The target is large ribosomal subunit protein uL22 from Coxiella burnetii: MEVAAKLKYARISAQKARLVADQVRGLGAEQAVNLLRFSNKKAAALMKKVLDSAIANAEHNEGADIDELKVSTVMVDEGPSARRFHARARGRANQILKRTCHITVKVSDSQVEND

The starting design is a minibinder of 94 residues: PEYRIEIDLSRIRSMDDLIMAIEEAASERLGEDPFLNILEVDPDDATRRIKEGWLEIGDTTLPFTLDLDRLRAVARGERDGRPFRLTFDLVRLN

The two are predicted to dock like this:
């Protein structure tokens, strides 16, 4: 069994998100939650929201036990970048580049692998 | 406080455009830089008509719901210990 959740338009660079993704990929779901909970990185907080949602979906819709779930997939895709213009003195508009990424987390139970 | 904002659909061609329009309209009304996130469960389900996520404004994070059938989005919760609500009406202006 495999359940996915995806956070779209996360305001973090894909590079920063991928560093955290590498830390949690393949961990037990509870271990990953604890790693993300105690990290002070913005990317970890965002990743935790996605992981929590995937776990909750697995528990509520599939009857999964968190102790049996692993983080099977973490994908980070670049999202749209938008230029936001703020009016500034002297008639020159400042450009603010808004980078986003999409973070997909999948959790699965160990039925695919032998313990 | 409560705010009610209209979003002009006539220039919206995609969900990306809608997300950016909502952020821009909120930024204009509040004078801040709000940032909208959408969290999807089972992202392959194309039939979902309600999108959920969060609107971030400074240190505050507000639950956000976009209802594509009612053409309305709402961010609501508490900010600085007080109720806070933004309502976005999606309208076609010619």
């Amino acid at each position: 069994m495999e359940v996915a959740a995806k956070l779209k338009y996360a305001r973090i660079s894909a590079q920063k998100a991928r560093l955290v993704a590498d830390q949690v990929r393949g961990l037990g779901a509870e271990q990953a939650v604890n790693l993300l909970r105690f990290s002070n990185k913005k990317a970890a907080a965002l990743m935790k929201k996605v992981l929590d949602s995937a776990i909750a979906n697995a528990e509520h819709n599939e009857g999964a036990d968190i102790d049996e779930l692993k983080v099977s997939t973490v994908m980070v895709d670049e999202g749209p970048s938008a230029r936001r213009f703020h009016a500034r003195a002297r008639g020159r508009a400042n450009q603010i580049l808004k980078r986003t990424c999409h973070i997909t987390v999948k959790v699965s139970d160990s039925q695919v692998e032998n313990d | 406080p409560e705010y009610r904002i209209e979003i002009d659909l006539s220039r919206i061609r995609s969900m990306d455009d809608l997300i950016m329009a909502i952020e821009e309209a909120a930024s204009e009304r509040l004078g801040e830089d709000p940032f909208l996130n959408i969290l999807e469960v089972d992202p392959d389900d194309a039939t979902r008509r309600i999108k959920e996520g969060w609107l971030e404004i400074g240190d505050t994070t507000l639950p956000f719901t976009l209802d594509l059938d009612r053409l309305r989005a709402v961010a609501r919760g508490e900010r600085d210990g007080r109720p806070f609500r933004l309502t976005f009406d999606l309208v076609r202006l010619n």

The site centers on a target strand running from V3 to A10. The binder's second strand pairs with it, and binder residues I38, E40 and D42 form backbone hydrogen bonds to target K8, K6 and A4. On one side, the binder's first helix meets target Y9, P80, A82, R84 and K98. On the other, its sheet faces a target helix bearing K49, S53 and N57. All structures and outcomes here come from computation, not from experiment. Each trial mutates the best design so far, called the incumbent, and is compared with it.

Trial 1. In the binder's second strand, E40 pairs through its backbone with target K6. What does E40W do?

Result: A large predicted loss, so the starting design remains the incumbent. The variant cannot be placed reliably on the target, leaving no contacts to examine. Tryptophan can make the same backbone bonds, so the likely cause is its bulk, or the removal of a negative charge near target K6 and K8.

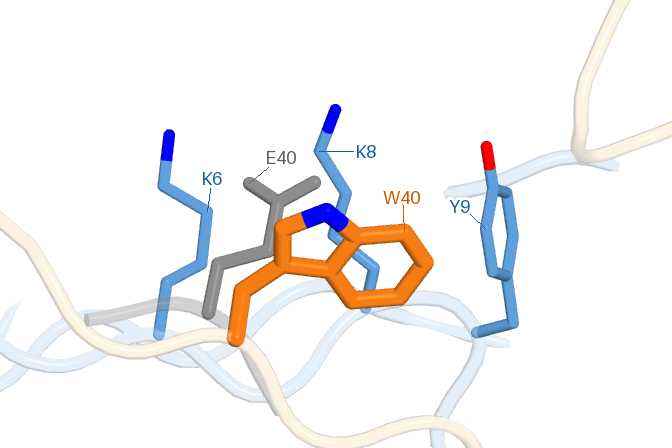
E40W is shown with the old side chain in gray, the new one in orange, and target K6, K8 and Y9 in blue. Only one of the repeated predictions is pictured each time, with dashes for its possible hydrogen bonds; the text counts only contacts that most of the models share.

Trial 2. Binder M15, in the first helix, grazes target Y9, while L39, in the second strand, rests against target L7 and S53. How does M15R+L39R fare?

Result: It comes out far behind in the prediction, with no dependable binding geometry. Both mutations bring positive charge toward a basic surface, and L39R also gives up a hydrophobic contact. Either could be responsible.

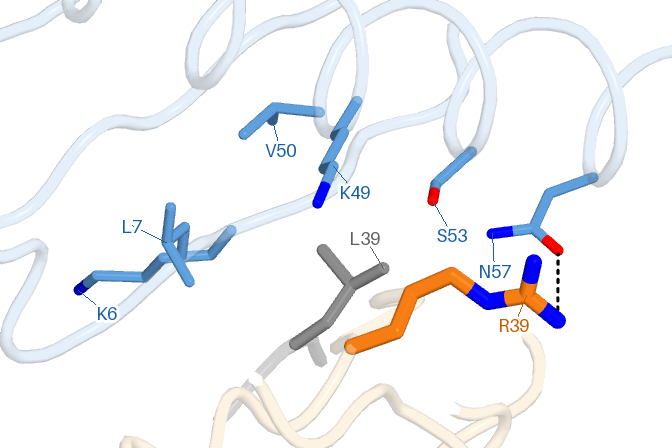
L39R is shown with target K6, L7, K49, V50, S53 and N57.

Trial 3. Binder L36, in the second strand, makes only glancing contact with target Y9. What follows from L36V?

Result: The mutation is predicted to stabilize the complex and joins the incumbent. Valine touches Y9 just as lightly, so the contacts do not explain the gain. One possibility is that this beta-branched residue, well suited to strands, steadies the binder's pairing edge.

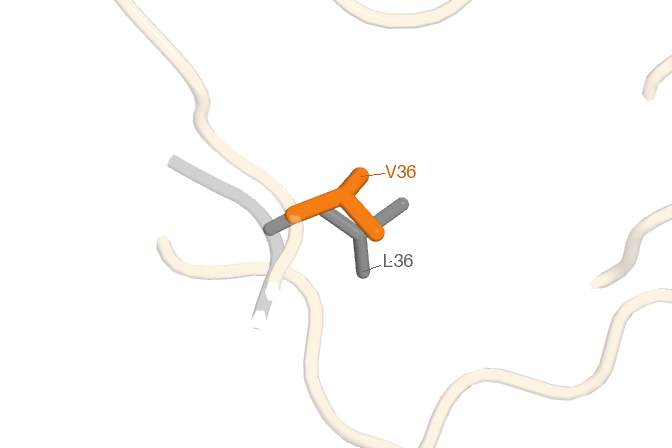
L36V is shown with no target residue near enough to be drawn.

Trial 4. In the incumbent, W54 of the third strand only brushes target L7. What is the effect of W54D?

Result: A predicted gain, and W54D is carried forward. The aspartate forms a salt bridge with target K49. Elsewhere, binder L39 now also packs against K49, and binder M15 against target Y9. A complementary charge seems more useful here than a large ring that makes little contact.

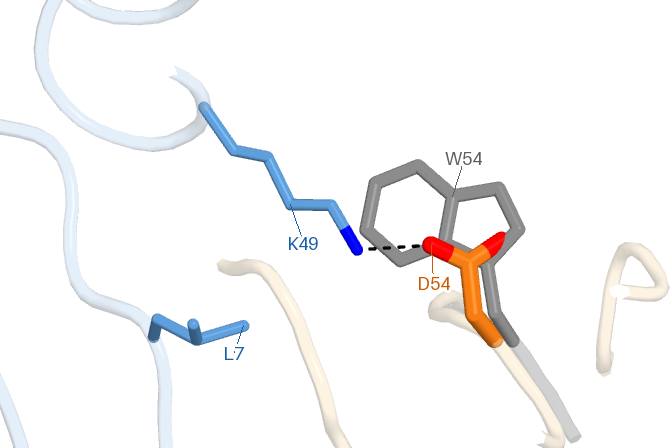
W54D is shown beside target L7 and K49.

Trial 5. Binder D16, in the first helix, hydrogen-bonds to target Y9 and lies against Y9 and P80. Binder L39 contacts target L7, K49 and S53. What happens with D16L+L39F?

Result: The pair is predicted to destabilize the complex greatly, and no trustworthy arrangement of the chains emerges. Phenylalanine may be too large for the space between the target's strand and helix, and leucine cannot keep the hydrogen bond to Y9. This trial does not separate the two effects.

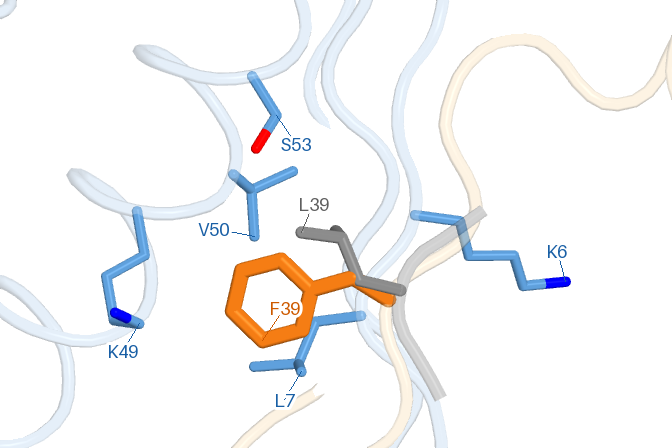
L39F is shown among target K6, L7, K49, V50 and S53.

Trial 6. Binder E23, in the first helix, forms a salt bridge with target R84, and the binder's loop residue P43 sits against target A4 and K6. How does E23Q+P43T compare?

Result: It comes out ahead in the prediction, and both mutations enter the incumbent. Q23 only skims target A82 and R84, and T43 scarcely reaches A4, but binder F35 gains packing against target A82. The thinner contacts at the mutated positions do not explain the gain. The binder may settle a little differently, and neither mutation can be credited alone.

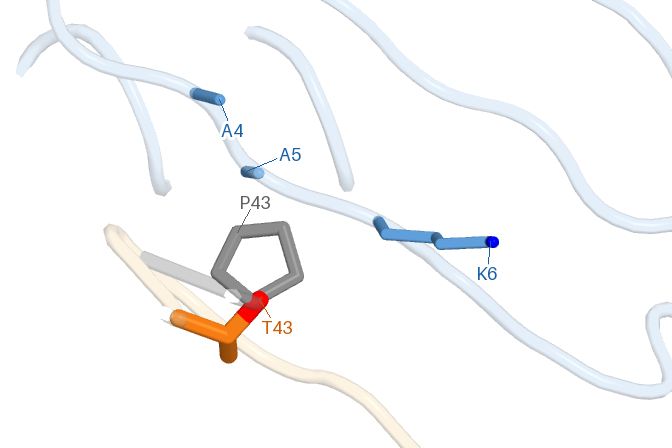
P43T is shown near target A4, A5 and K6.

Trial 7. Binder I38, in the second strand, bonds to the backbone of target K8 and leans on Y9. What does I38Y change?

Result: The prediction is about level, and the incumbent stays. Tyrosine keeps both interactions and adds packing against target K8, as does binder E40. Extra contact with a flexible lysine is perhaps worth little.

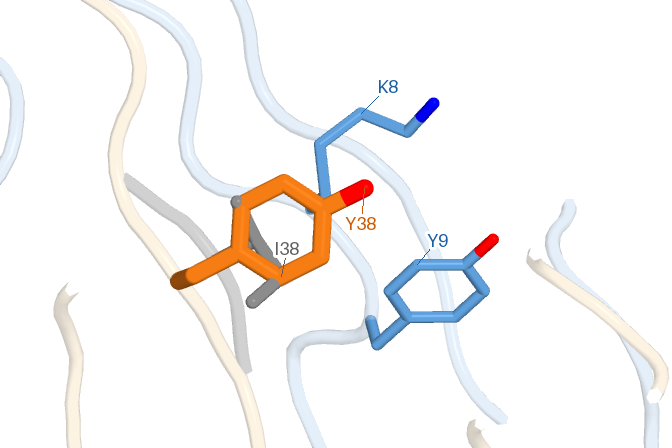
I38Y is shown with target K8 and Y9.

Trial 8. Binder D42, in the loop after the second strand, makes a backbone hydrogen bond with target A4. What comes of D42A?

Result: There is no clear predicted change, so D42 is retained. Alanine preserves the bond and also packs against A4. This suggests that the position works mainly through its backbone and does not need the charge.

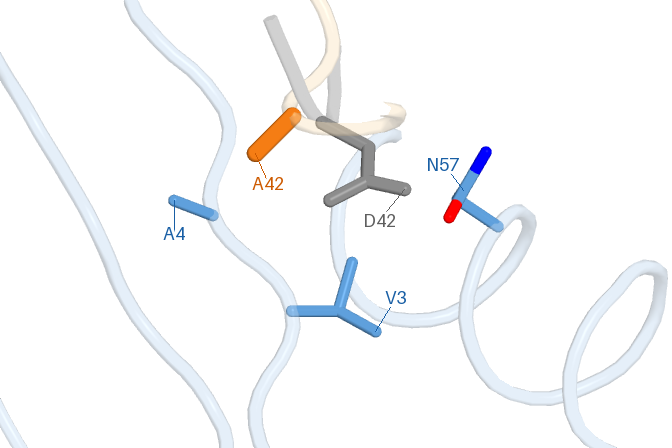
D42A is shown with target V3, A4 and N57.

Trial 9. Binder D54, in the third strand, has a salt bridge to target K49. How does D54E perform?

Result: It roughly ties with the incumbent in the prediction and is not adopted. Glutamate keeps the salt bridge and lays its longer side chain against K49. The lysine is probably mobile enough to meet either acid.

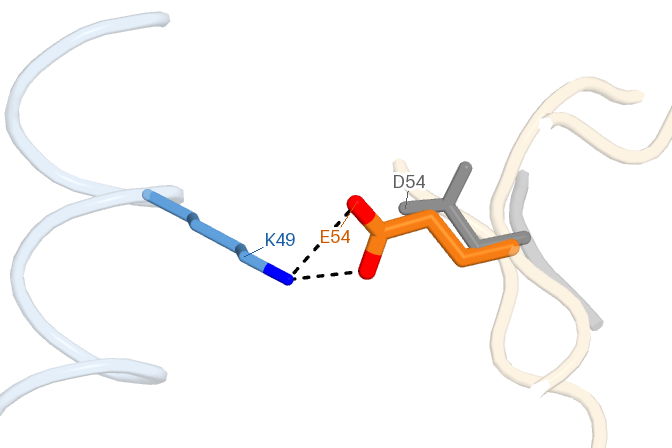
D54E is shown next to target K49.

Trial 10. Binder D16 packs against target Y9 and P80 and hydrogen-bonds to the tyrosine. What does D16V do?

Result: The predicted stability hardly moves, and D16 stays. Valine loses the hydrogen bond but still contacts both rings, so nonpolar packing may make up for it. This tolerance casts some suspicion on L39F in trial 5, although leucine at position 16 need not behave like the smaller valine.

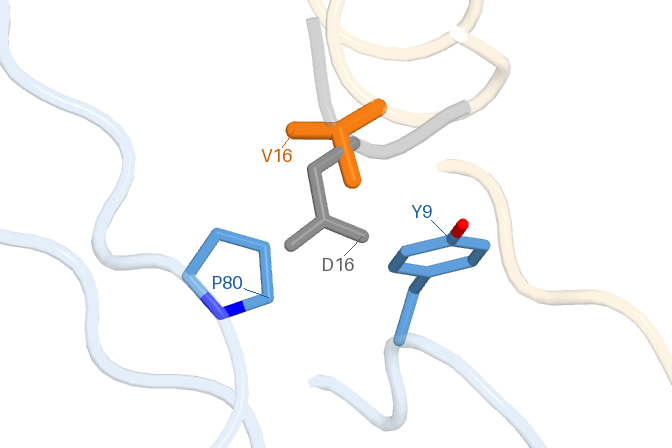
D16V is shown with target Y9 and P80.

Trial 11. Binder E56, in the third strand, lies just within reach of target R11 and L46. What is the effect of reversing its charge with E56K?

Result: Neither a gain nor a loss is predicted, and the incumbent stands. The lysine makes no lasting contact with the target. The position seems too peripheral for its charge to count.

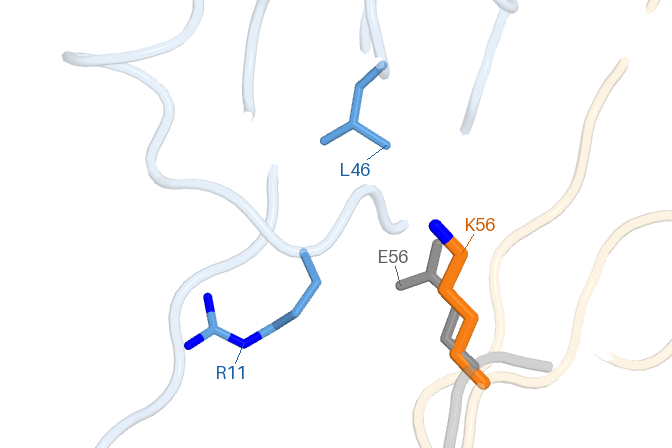
E56K is shown with target R11 and L46.

Trial 12. Binder Q23, in the first helix, lightly touches target A82 and R84. How does Q23V fare?

Result: It comes out about even in the prediction and is set aside. Valine only grazes A82. Binder M20 gains contact with target S81, and binder E24 packs against A82 and hydrogen-bonds to the backbone of target R83, while binder D33 loses its packing against R84. These shifts may offset one another.

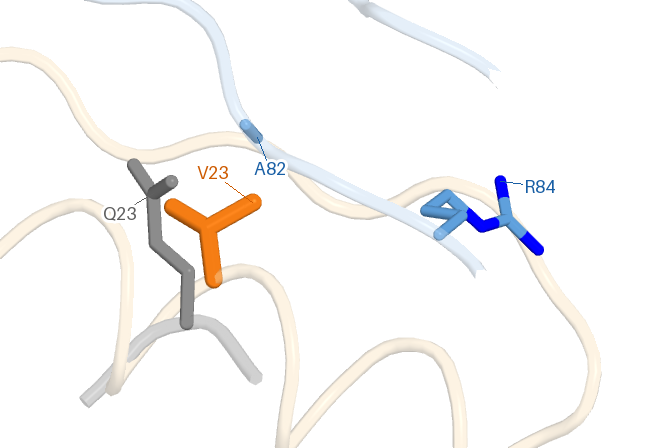
Q23V is shown near target A82 and R84.

Trial 13. Binder S27, further along the first helix, has marginal contact with target R84. What follows from S27E?

Result: The prediction is essentially unchanged, so S27 remains. Glutamate packs against R84 and forms a salt bridge with it. Binder D33 already pairs with that arginine, and a second acid may do little more than repay the cost of shedding water.

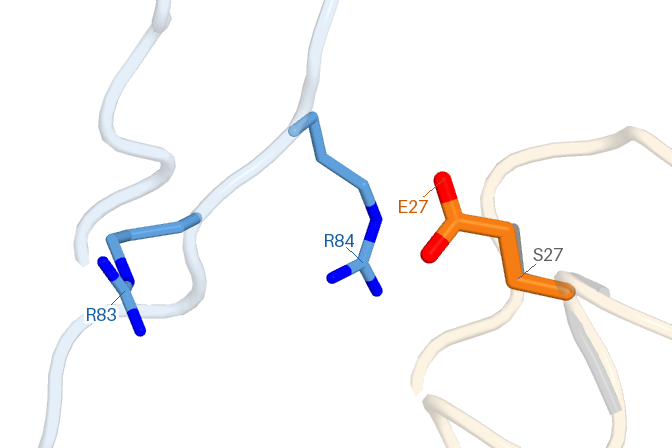
S27E is shown with target R83 and R84.

Trial 14. Binder D16 contacts target Y9 and P80, with a hydrogen bond to Y9, and binder D42 pairs with the backbone of target A4. What happens with D16F+D42Y?

Result: A large predicted loss leaves the incumbent in place. F16 still lies against Y9 and P80 but lacks the hydrogen bond, Y42 keeps the backbone bond, and binder M20 loses its packing against P80. Since D16V and D42A are each tolerated, aromatic bulk at one or both positions is a plausible cause. Removing two negative charges at once could also matter.

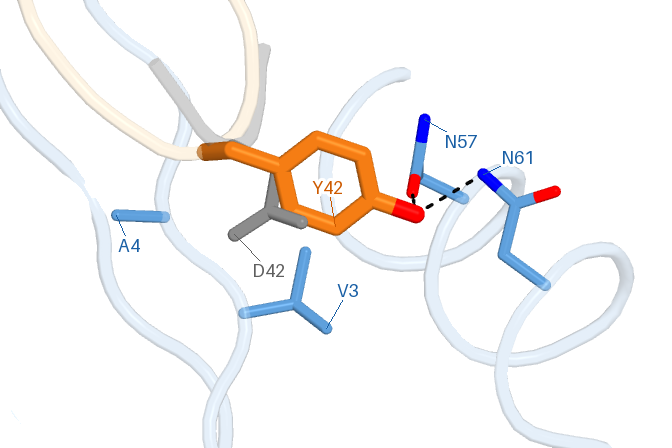
D42Y is shown among target V3, A4, N57 and N61.

Trial 15. Binder M20, in the first helix, lies across target P80 and A82. What does M20D do?

Result: The variant draws level in the prediction and is not kept. Aspartate has only faint contact with target A82 and R84. Either the methionine's packing contributes little, or attraction to the nearby arginine compensates for its loss.

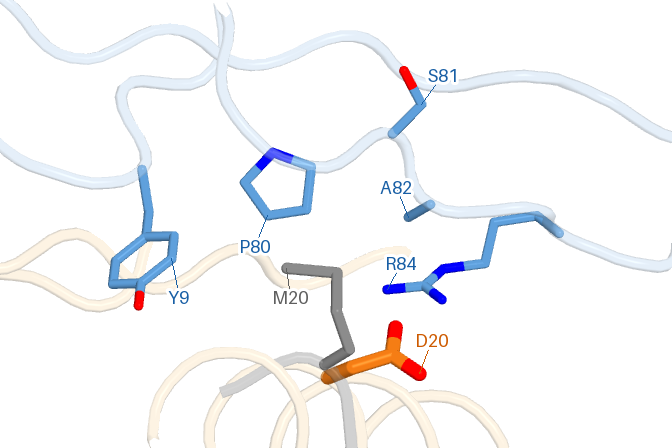
M20D is shown with target Y9, P80, S81, A82 and R84.

Trial 16. Binder D16 hydrogen-bonds to target Y9 and touches P80, while M20, a helical turn away, covers target P80 and A82. How does D16N+M20L compare?

Result: No appreciable difference is predicted, and the incumbent holds. Asparagine keeps the hydrogen bond and the packing, and leucine reaches the same residues as methionine. Similar shapes appear to do the same work, even without the charge at position 16.

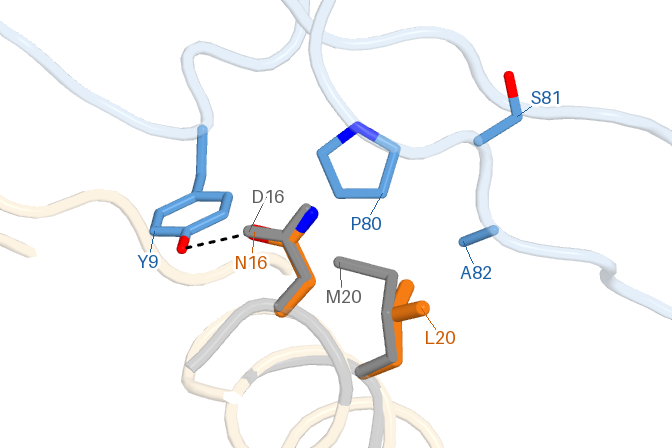
D16N+M20L is shown with target Y9, P80, S81 and A82.

Trial 17. In the binder's second strand, F35 sits among target R11, A82, R84 and K98, and I38 pairs with target K8 while contacting Y9. What comes of F35Y+I38L?

Result: The pair is about neutral in the prediction and is not carried forward. Y35 retains R11, R84 and K98 but no longer packs against A82, and L38 reproduces the isoleucine's contacts. Either aromatic ring can probably lie against these long basic side chains.

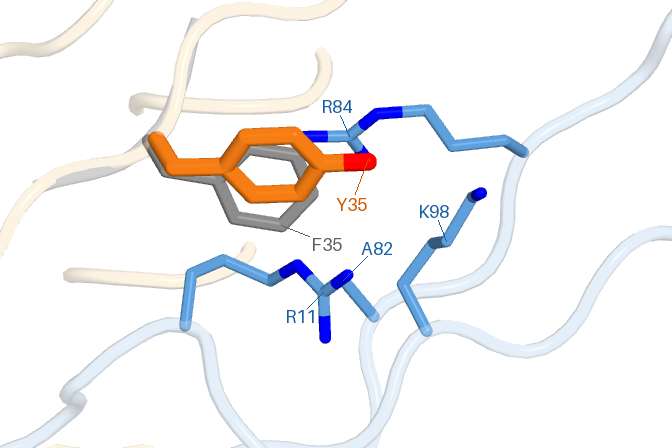
F35Y is shown among target R11, A82, R84 and K98.

Trial 18. Binder E56 is in slight contact with target R11 and L46. What does the shorter acid of E56D do?

Result: Predicted stability stays much the same, and E56 is retained. Aspartate has no persistent contact with the target. As with E56K, this points to a position that contributes little to the interface.

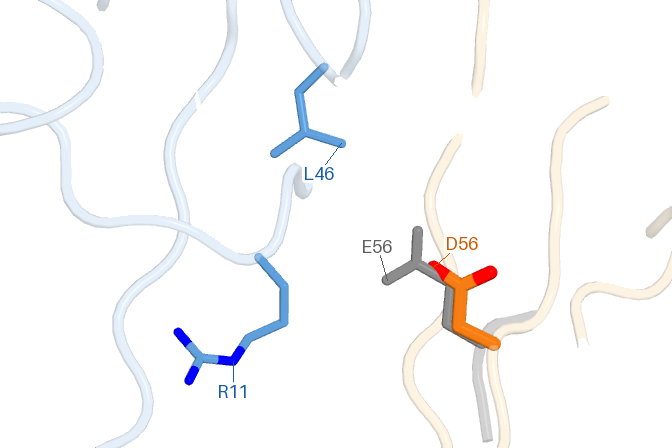
E56D is shown with target R11 and L46.

Trial 19. In the incumbent, M15 of the first helix only brushes target Y9. How does M15I fare?

Result: It comes out neither ahead nor behind in the prediction, and the incumbent is unchanged. Isoleucine meets Y9 just as lightly, so the exchange of one hydrophobic side chain for another probably goes unnoticed at this edge of the site.

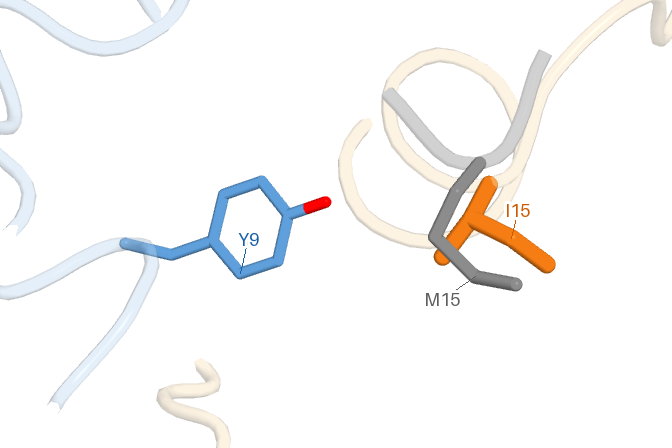
M15I is shown near target Y9.

The best design overall is the one from trial 6, which carries E23Q+L36V+P43T+W54D and comes out far ahead of the start in the prediction: PEYRIEIDLSRIRSMDDLIMAIQEAASERLGEDPFVNILEVDTDDATRRIKEGDLEIGDTTLPFTLDLDRLRAVARGERDGRPFRLTFDLVRLN

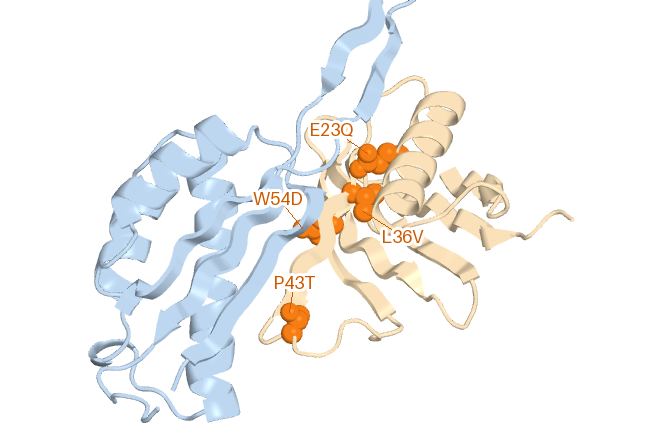
The whole final complex is shown with the target in pale blue, the binder in pale orange, and the side chains that differ from the start as orange spheres.

For this target, the predictions favor a binder that pairs with the exposed strand, using the backbone of positions 38, 40 and 42 to meet target K8, K6 and A4. Binder position 38 accepts isoleucine, leucine or tyrosine against target Y9. Leucine at 39 and valine at 41 supply aliphatic packing between the target's strand and helix. Glutamate is preferred to tryptophan at 40, and aspartate or alanine serves at 42. Valine is favored over leucine at 36, and Q23 with T43 is favored as a pair.

Around that strand, the predictions favor an acid of either length at binder position 54, facing target K49. The modelled interface also places binder D33 against target R84, and an aromatic ring at 35 among target R11, R84 and K98. A compact residue at 16, whether aspartate, asparagine or valine, suits target Y9 and P80, with binder I19 also resting on Y9. Positions 20, 27 and 56 tolerate the substitutions tried, and added contacts alone do not ensure a predicted gain.

The changes to avoid, by these predictions, are tryptophan at 40 and the combinations of arginines at 15 and 39, leucine at 16 with phenylalanine at 39, and aromatic rings at 16 and 42. Each puts a larger side chain into the stretch from binder position 39 to 42, where the two backbones meet.